Student: The target is a bacterial acylphosphatase, with this sequence: MVMALRTVYLLVTGKVQGVFFRQSTRRTAQALGLCGYVRNLASGQVEALVQGESSAVQVLITYCSTGPERARVDRLDQEELSSENLHQFLTLMGVDSIGEGFSLLPDR

The starting binder is a nanobody: EVQLVESGGGLVQAGGSLRLSCAASGSIISRRFMGWYRQAPGKQRVVVASIHYDGITNYSNSVKGRFTISRDNAKNTVYLQMNSLKPEDTAVYYCWLITRDGEDYWGQGTQVTVSS

A model of the two together, with the target as the first chain:
């Protein structure tokens, strides 16, 4: 059976910038074979877009609920994205496309 | 040095059960994100089950209700109880460990073969 891709947008609130959060998220996503991106926001939050096999996506979501040792995650918001909505969502976020890997994007 | 050693694989008839073990050394598993993935010949590896250090577990839909992940911190060991096995569960099963900083470690794998 062909596995369906799952796409989830994550917004992480807490002490999450300057604590290796983006880098550790990227390392974990790469280990899980996931595509997407992670970046800091001017609000102090970290956002990520995660795409891949459903159970691997769930592992990354669970990872992000705690983050690296220096981080304190106060809230993790999730939004499932359909394949129909993905392109429009990326345009709104100023992202051209998701490549084959997991990227660190410039702050927004 | 982190090492993960899997055991408990083998040949079993459909409907049967197996319990996989993953003994860890060089890292205390009570503070780690651990799990299992599997890879059948010619297929992509698939995450099967995971256990977060706060106790949250996750399962792939194909094994939910049949497989249970657990850990024994005193033995520094993670288990995968596999019940109601099906031929499509045939694969090499790999234990994995991810640190909080995203460093990943994998075991050598253990073969599980389910005959019909």
């Amino acid at each position: 059976m062909v596995m369906a891709l799952r796409t989830v947008y994550l917004l992480v609130t807490g002490k999450v910038q300057g604590v290796f959060f983006r880098q550790s998220t990227r390392r974990t996503a790469q280990a899980l074979g996931l595509c997407g991106y992670v970046r800091n926001l001017a609000s102090g939050q970290v956002e990520a877009l995660v795409q891949g096999e459903s159970s691997a996506v769930q592992v990354l979501i669970t990872y992000c609920s705690t983050g690296p040792e220096r981080a304190r995650v106060d809230r993790l918001d999730q939004e499932e994205l359909s394949s129909e909505n993905l392109h429009q969502f990326l345009t709104l976020m100023g992202v051209d496309s998701i490549g084959e890997g997991f990227s660190l994007l410039p702050d927004r | 040095e982190v090492q993960l050693v899997e055991s408990g694989g083998g040949l079993v008839q459909a409907g049967g059960s197996l319990r996989l073990s993953c003994a860890a050394s060089g890292s205390i598993i009570s503070r780690r994100f651990m799990g299992w993935y599997r890879q059948a010949p010619g297929k992509q590896r698939v995450v099967v089950a995971s256990i977060h250090y706060d106790g949250i577990t996750n399962y792939s839909n194909s094994v939910k209700g049949r497989f249970t992940i657990s850990r024994d911190n005193a033995k520094n060991t993670v288990y995968l109880q596999m019940n109601s096995l099906k031929p499509e569960d045939t694969a090499v099963y790999y234990c994995w460990l991810i640190t909080r900083d995203g460093e990943d470690y994998w075991g050598q794998g253990t073969q599980v073969t389910v005959s019909s």

How does it sit on the target?

Tutor: The structures and binding effects here all come from a model, so none is an experimental finding. Numbering runs sequentially along each chain, without an antibody scheme.

The nanobody covers two helical stretches and nearby loops. Its F33, CDR2 and W96 lie along the target helix carrying Q58, V59, T62, Y63 and T66. CDR3 also meets target R27, T28 and A31 on the other helix, and reaches the loops at F20 and G67 to E69. From the framework, R45 and W106 touch target A31, while V47 rests against target S55 and A56.

Student: The first step is S50D in CDR2, where the serine only grazes target V59. Say whether it raises predicted binding.

Tutor: It doesn't; it lowers it in the model, so S50 stays. No reliable bound arrangement emerges to show new contacts. A larger, charged group may fit poorly beside the nonpolar valine.

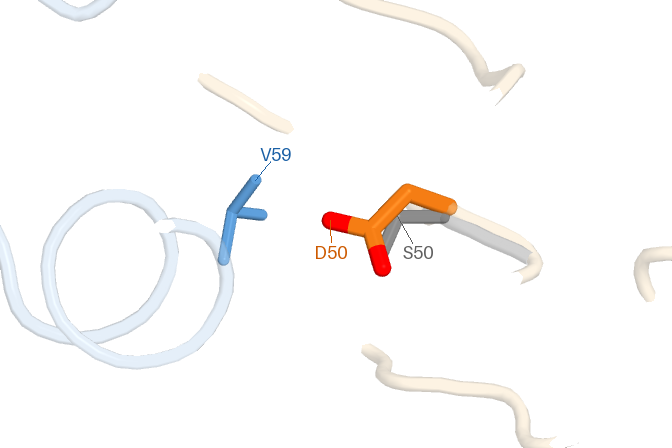
S50D overlaid on the earlier pose, with the old side chain gray, the new one orange and target V59 blue. In every panel, a dashed line is a polar contact in that particular model; some don't hold up in repeat predictions, and the text doesn't count them.

Student: In CDR3, D101 lies against target F20 and makes a backbone hydrogen bond to target R27. Is my colleague right to expect poorer binding from D101Y?

Tutor: Yes, predicted binding falls, and D101 is kept. The model cannot place this variant with confidence. Tyrosine might seem a natural partner for phenylalanine, but its ring may need more room than this spot offers.

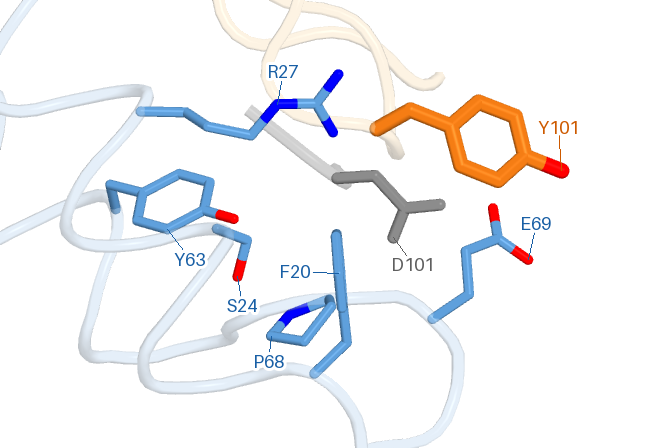
D101Y laid onto the earlier pose, with target residues including F20, S24 and R27.

Student: I98, also in CDR3, rests on target T28. Does I98T sacrifice predicted binding strength?

Tutor: Yes, the model expects a loss, so isoleucine remains. The variant's placement is uncertain, but threonine is smaller and more polar, and probably covers that part of the helix less well.

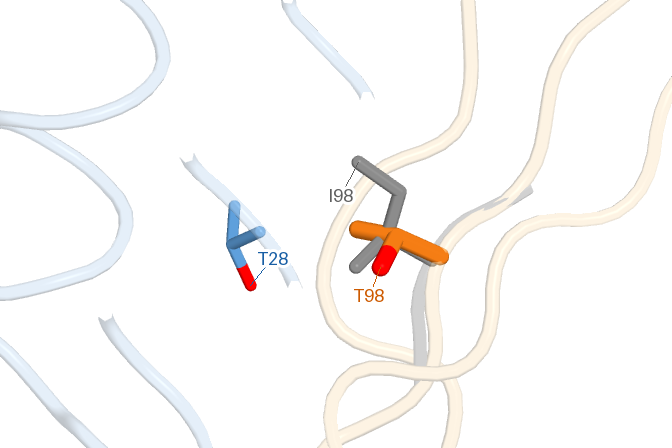
I98T superimposed on the earlier pose beside target T28.

Student: CDR3's R100 hydrogen-bonds through its backbone to target Y63, bonds to the backbone of target G67 and P68, and lies along P68 and E69. True or false: R100V changes modelled binding very little.

Tutor: False; predicted binding deteriorates, and R100 stays. There is no dependable pose to inspect. A short valine presumably cannot match arginine's reach or donate its side-chain hydrogen bonds to the loop.

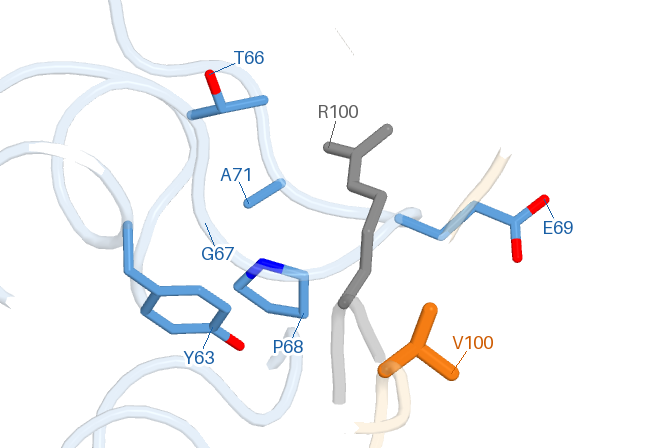
R100V with target Y63, T66, G67, P68, E69 and A71.

Student: H52 in CDR2 touches target T62 and hydrogen-bonds to T66. Sort H52N into a predicted bin: stronger binder, weaker binder or no change.

Tutor: Weaker binder, by prediction, so the starting design is still the current lead. The variant has no convincing placement. This design may depend on histidine reaching target T66.

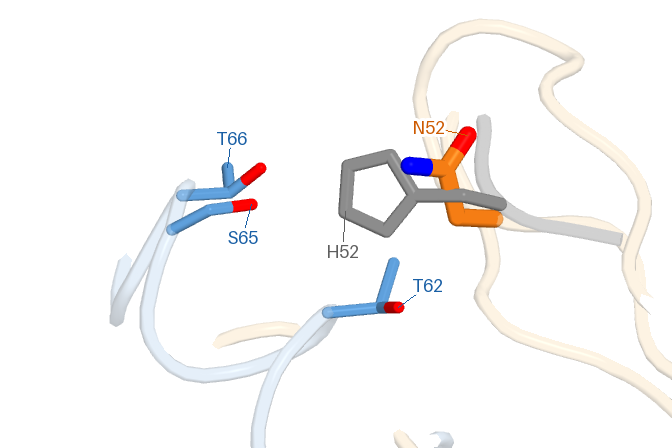
H52N beside target T62, S65 and T66.

Student: R32 in CDR1 has no lasting contact with the target. What's R32A likely to do to binding?

Tutor: The prediction is that it enhances it, and this becomes the current lead. A32 makes no steady contact either, but binder I56 now settles against target T62. The benefit looks indirect: removing a long, charged side chain may let the neighboring loops sit differently.

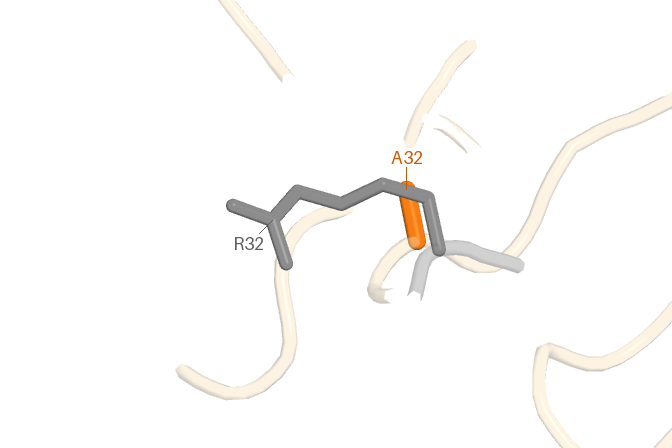
R32A, with no target residue near enough to be drawn.

Student: W96, at the base of CDR3, leans on target V59. Does W96M raise computed binding?

Tutor: It doesn't; computed binding drops sharply, and W96 is retained. No trustworthy pose results. Methionine is also hydrophobic, so the broad, rigid ring may be what matters, either against the valine or as support for CDR3.

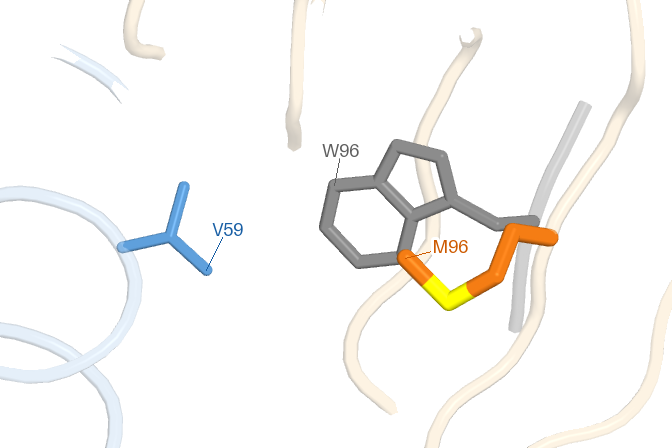
W96M next to target V59.

Student: G102 in CDR3 brushes target S24, R27, T28 and Y63. My colleague expects G102Q to bind more poorly than the current lead. Is that so?

Tutor: Yes, far more poorly in the model, so glycine stays. The binder finds no clear seat. With the target already so close to a residue that has no side chain, glutamine may simply not fit.

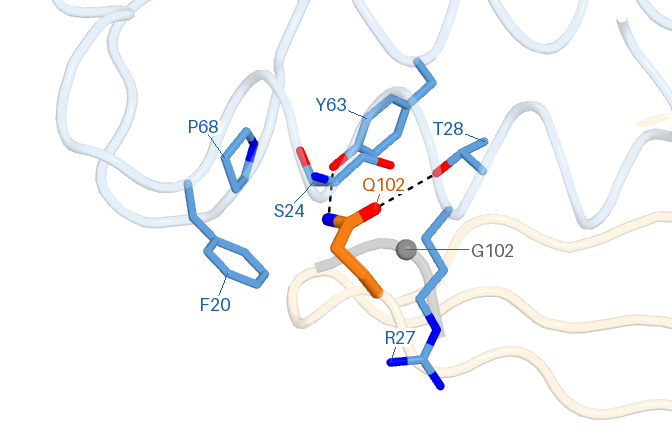
G102Q among target F20, S24, R27, T28, Y63 and P68.

Student: Farther along CDR3, D104 presses on target A31. Does D104A cost any predicted strength?

Tutor: No, predicted strength improves greatly, and D104A joins R32A in the current lead. A104 only skims target A31, so added contact does not explain the gain. A plausible reason is that aspartate must shed water beside a nonpolar residue that cannot compensate its charge, a cost alanine avoids.

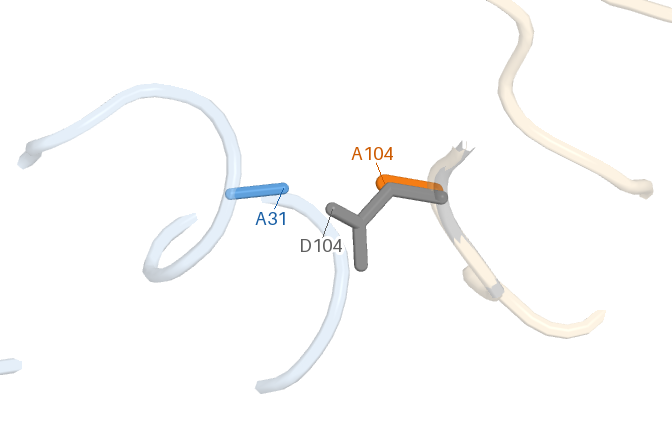
D104A beside target A31.

Student: Back to binder G102 and its light contact with target S24, R27, T28 and Y63. True or false: G102E leaves predicted binding about the same.

Tutor: False; it deteriorates severely in the model, and the replacement is dropped. No reliable complex is predicted. Glutamate could in principle pair with target R27, but lack of space probably outweighs any attraction.

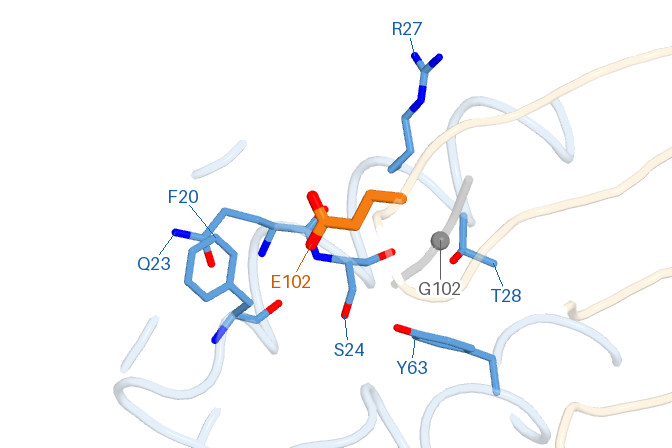
G102E with target F20, Q23, S24, R27, T28 and Y63.

Student: In the current lead, H52 lies against target T62 and T66 and hydrogen-bonds to T66. Where does the model sort H52N here: stronger, weaker or unchanged?

Tutor: Stronger, by prediction, and it is carried forward. N52 keeps only the T62 contact, and binder Y53 loses hydrogen bonds it had been making to target T66 and the backbone of G67. Those losses don't explain an improvement. The same replacement hurt before R32A and D104A were present, so its effect appears to depend on the rest of the binder.

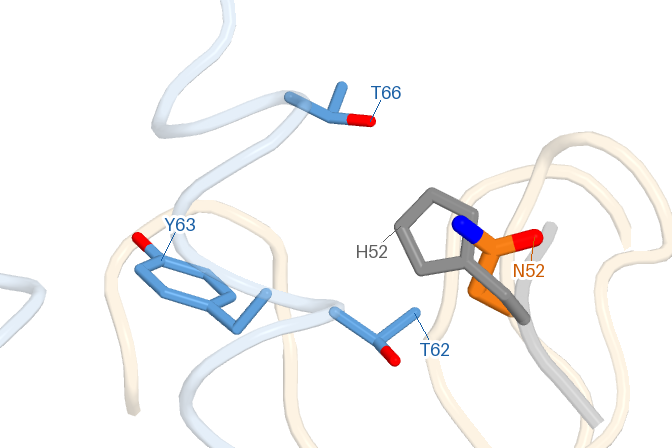
H52N with target T62, Y63 and T66.

Student: F33 in CDR1 contacts target V59, T62 and Y63, while Y53 in CDR2 rests on target T66. What's F33T+Y53G likely to do?

Tutor: Likely enhance binding, the model says, and both enter the current lead. T33 just grazes target V59, G53 has no steady contact, and binder N52 no longer lies against target T62. Again the contacts don't account for the gain. Removing bulky rings might let the remaining interface settle more comfortably, but neither replacement can be credited separately.

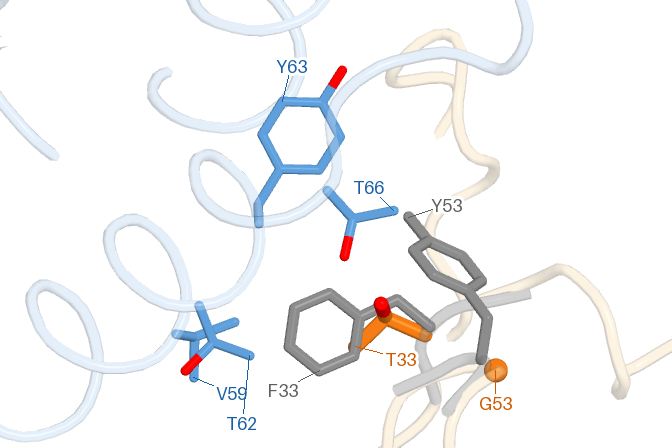
F33T+Y53G with target V59, T62, Y63 and T66.

Student: Binder G102 now lightly touches target S24, R27 and T28. Say whether G102I raises predicted binding.

Tutor: It doesn't; the prediction is much weaker binding, and G102 remains. The variant cannot be placed confidently. A nonpolar side chain fares as badly as the polar ones, which points to limited room or a backbone shape that glycine adopts more easily.

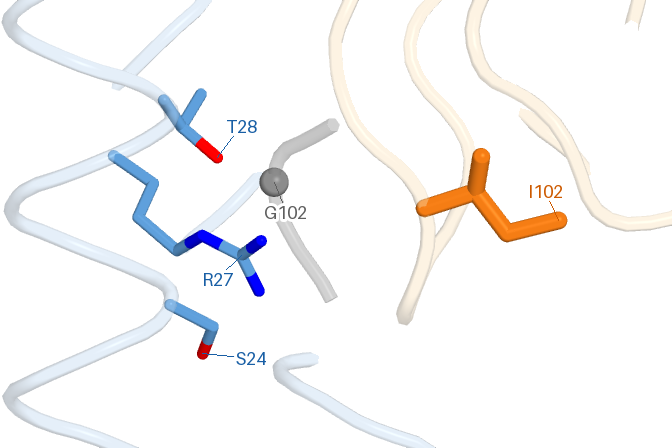
G102I laid onto the earlier pose near target S24, R27 and T28.

Student: Binder S50 still makes only glancing contact with target V59. Does the model share my colleague's view that S50N binds more poorly than the current lead?

Tutor: It does predict poorer binding, so serine is kept. N50 sits more fully against V59, but binder V47 loses its backbone hydrogen bond to target S55. Asparagine is neutral, so size may be the trouble here, with a closer local contact disturbing the framework's fit.

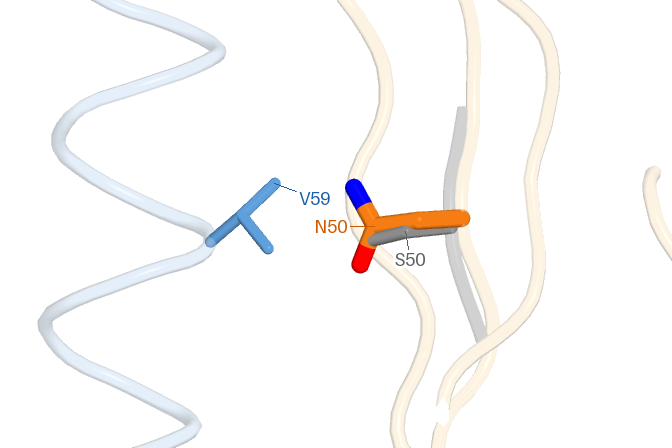
S50N beside target V59.

Student: Binder R100 holds target Y63 and the G67 to E69 loop, and binder G102 skims target S24, R27 and T28. Does R100Y+G102N sacrifice modelled strength?

Tutor: Yes, the predicted loss is large, and neither replacement is kept. There is no credible pose, and the blame cannot be divided. Earlier steps at both positions suggest that losing arginine's hydrogen bonds and crowding the glycine site could each contribute.

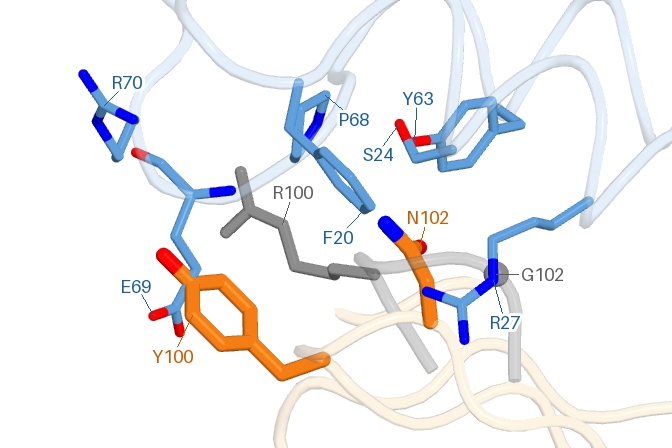
R100Y+G102N overlaid on the earlier pose, with target residues including S24, R27, Y63, P68 and E69.

Student: Binder I98 now nestles against both T28 and L32 of the target. True or false: I98V makes very little difference to predicted binding.

Tutor: False; computed binding declines, so I98 stays. V98 keeps the T28 contact but loses L32, and a salt bridge that the current lead makes between binder R31 and target E69 also disappears. Valine and threonine are both shorter than isoleucine, so hydrophobic reach seems to matter.

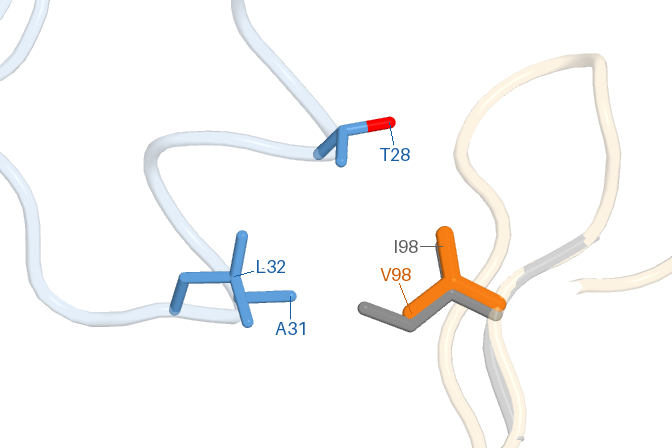
I98V with target T28, A31 and L32.

Student: Take S50D on the current lead, where the serine just brushes target V59. Which predicted bin: stronger, weaker or no change?

Tutor: Weaker, in the model, and it is set aside. The binder shifts, with D50 touching and hydrogen-bonding to target T62. Binder T33 gains contact with target T62 and Y63, and binder N52 bonds to target S65. However, binder R31 loses its salt bridge to target E69, and binder V47 loses both its bond to target S55 and its contact with A56. The new interactions apparently fail to repay those given up.

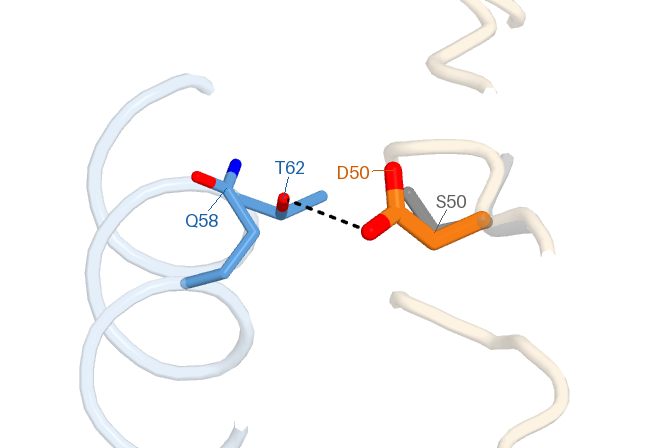
S50D with target Q58 and T62, the old binder laid onto the new pose.

Student: What's G102D likely to do, given the binder glycine's faint contact with target S24, R27 and T28?

Tutor: Greatly diminish predicted binding, so the current lead stands. The model settles on no clear arrangement. Even this shorter acidic side chain seems too much for the available space or the loop's shape.

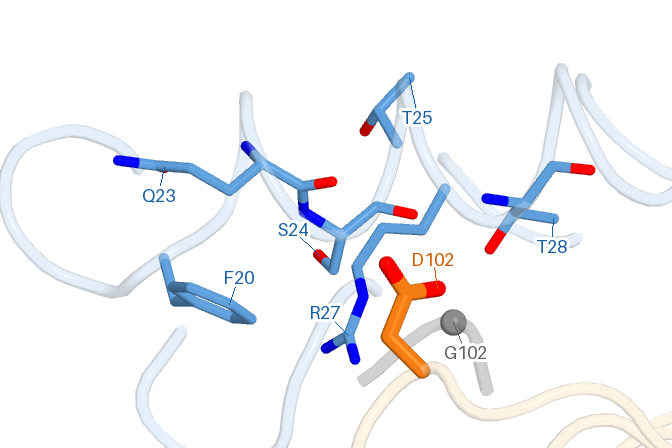
G102D superimposed on the earlier pose, with target residues including S24, R27 and T28.

Student: S50F puts a ring where the binder's serine grazes target V59. Say whether that raises modelled binding.

Tutor: It doesn't; modelled binding falls steeply, and S50 is retained. F50 lies against target Q58, V59 and T62, and binder V47 trades target A56 for V59. Meanwhile binder I56 comes away from target T62, and binder N58 from target Q58. The ring probably acts as a wedge, making its own contacts at its neighbors' expense.

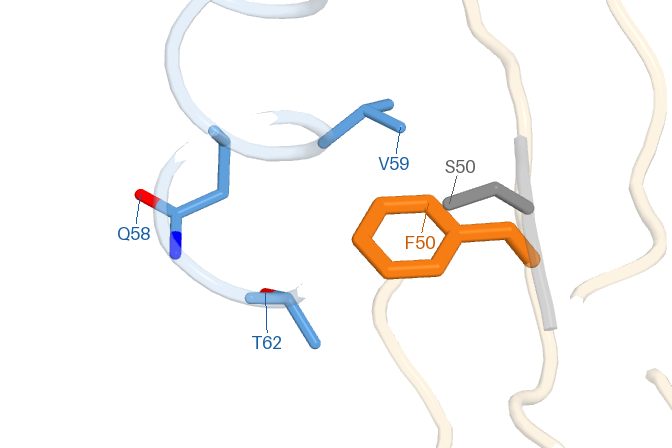
S50F with target Q58, V59 and T62.

Student: Which design comes out best overall?

Tutor: The one carrying R32A+F33T+H52N+Y53G+D104A. It is predicted to bind far better than the start, and its interface is modelled with confidence. Its sequence is: EVQLVESGGGLVQAGGSLRLSCAASGSIISRATMGWYRQAPGKQRVVVASINGDGITNYSNSVKGRFTISRDNAKNTVYLQMNSLKPEDTAVYYCWLITRDGEAYWGQGTQVTVSS

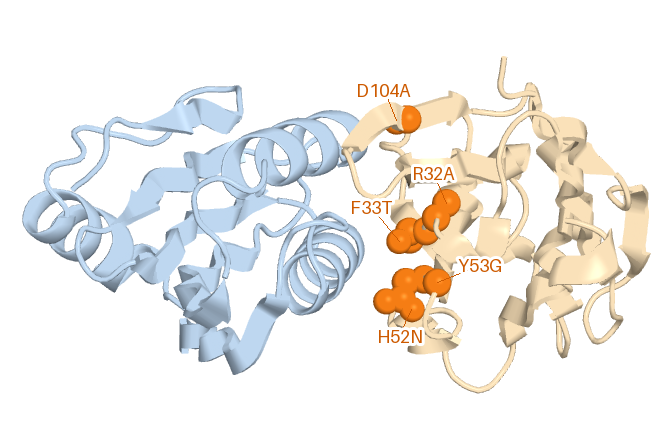
The whole final complex, with the target pale blue, the binder pale orange and the side chains that differ from the start as orange spheres.

Student: So what does this target want from a binder?

Tutor: In CDR3, the predictions favor arginine at 100 to hydrogen-bond to the target's G67 and P68 backbone, isoleucine at 98 to span target T28 and L32, and aspartate over tyrosine at 101, beside target F20 and R27. They strongly favor glycine at 102. Tryptophan is preferred to methionine at 96, although it is not among the final design's main contacts.

Around that core, binder R31 pairs its positive charge with target E69, nonpolar I56 covers target T62, and polar N58 bonds to T62 while touching Q58. Framework R45 and W106 meet target A31, and V47 holds target S55 and A56. None of these binder positions is varied, so their importance is inferred from contacts alone.

The predictions also favor smaller residues in several places: alanine at binder 32 and especially 104, threonine at 33 together with glycine at 53, and asparagine at 52 once the alanines are present. They argue against adding a side chain at 102, shortening 98 or 100, or enlarging serine 50, where extra contact with the target comes at the cost of interactions elsewhere.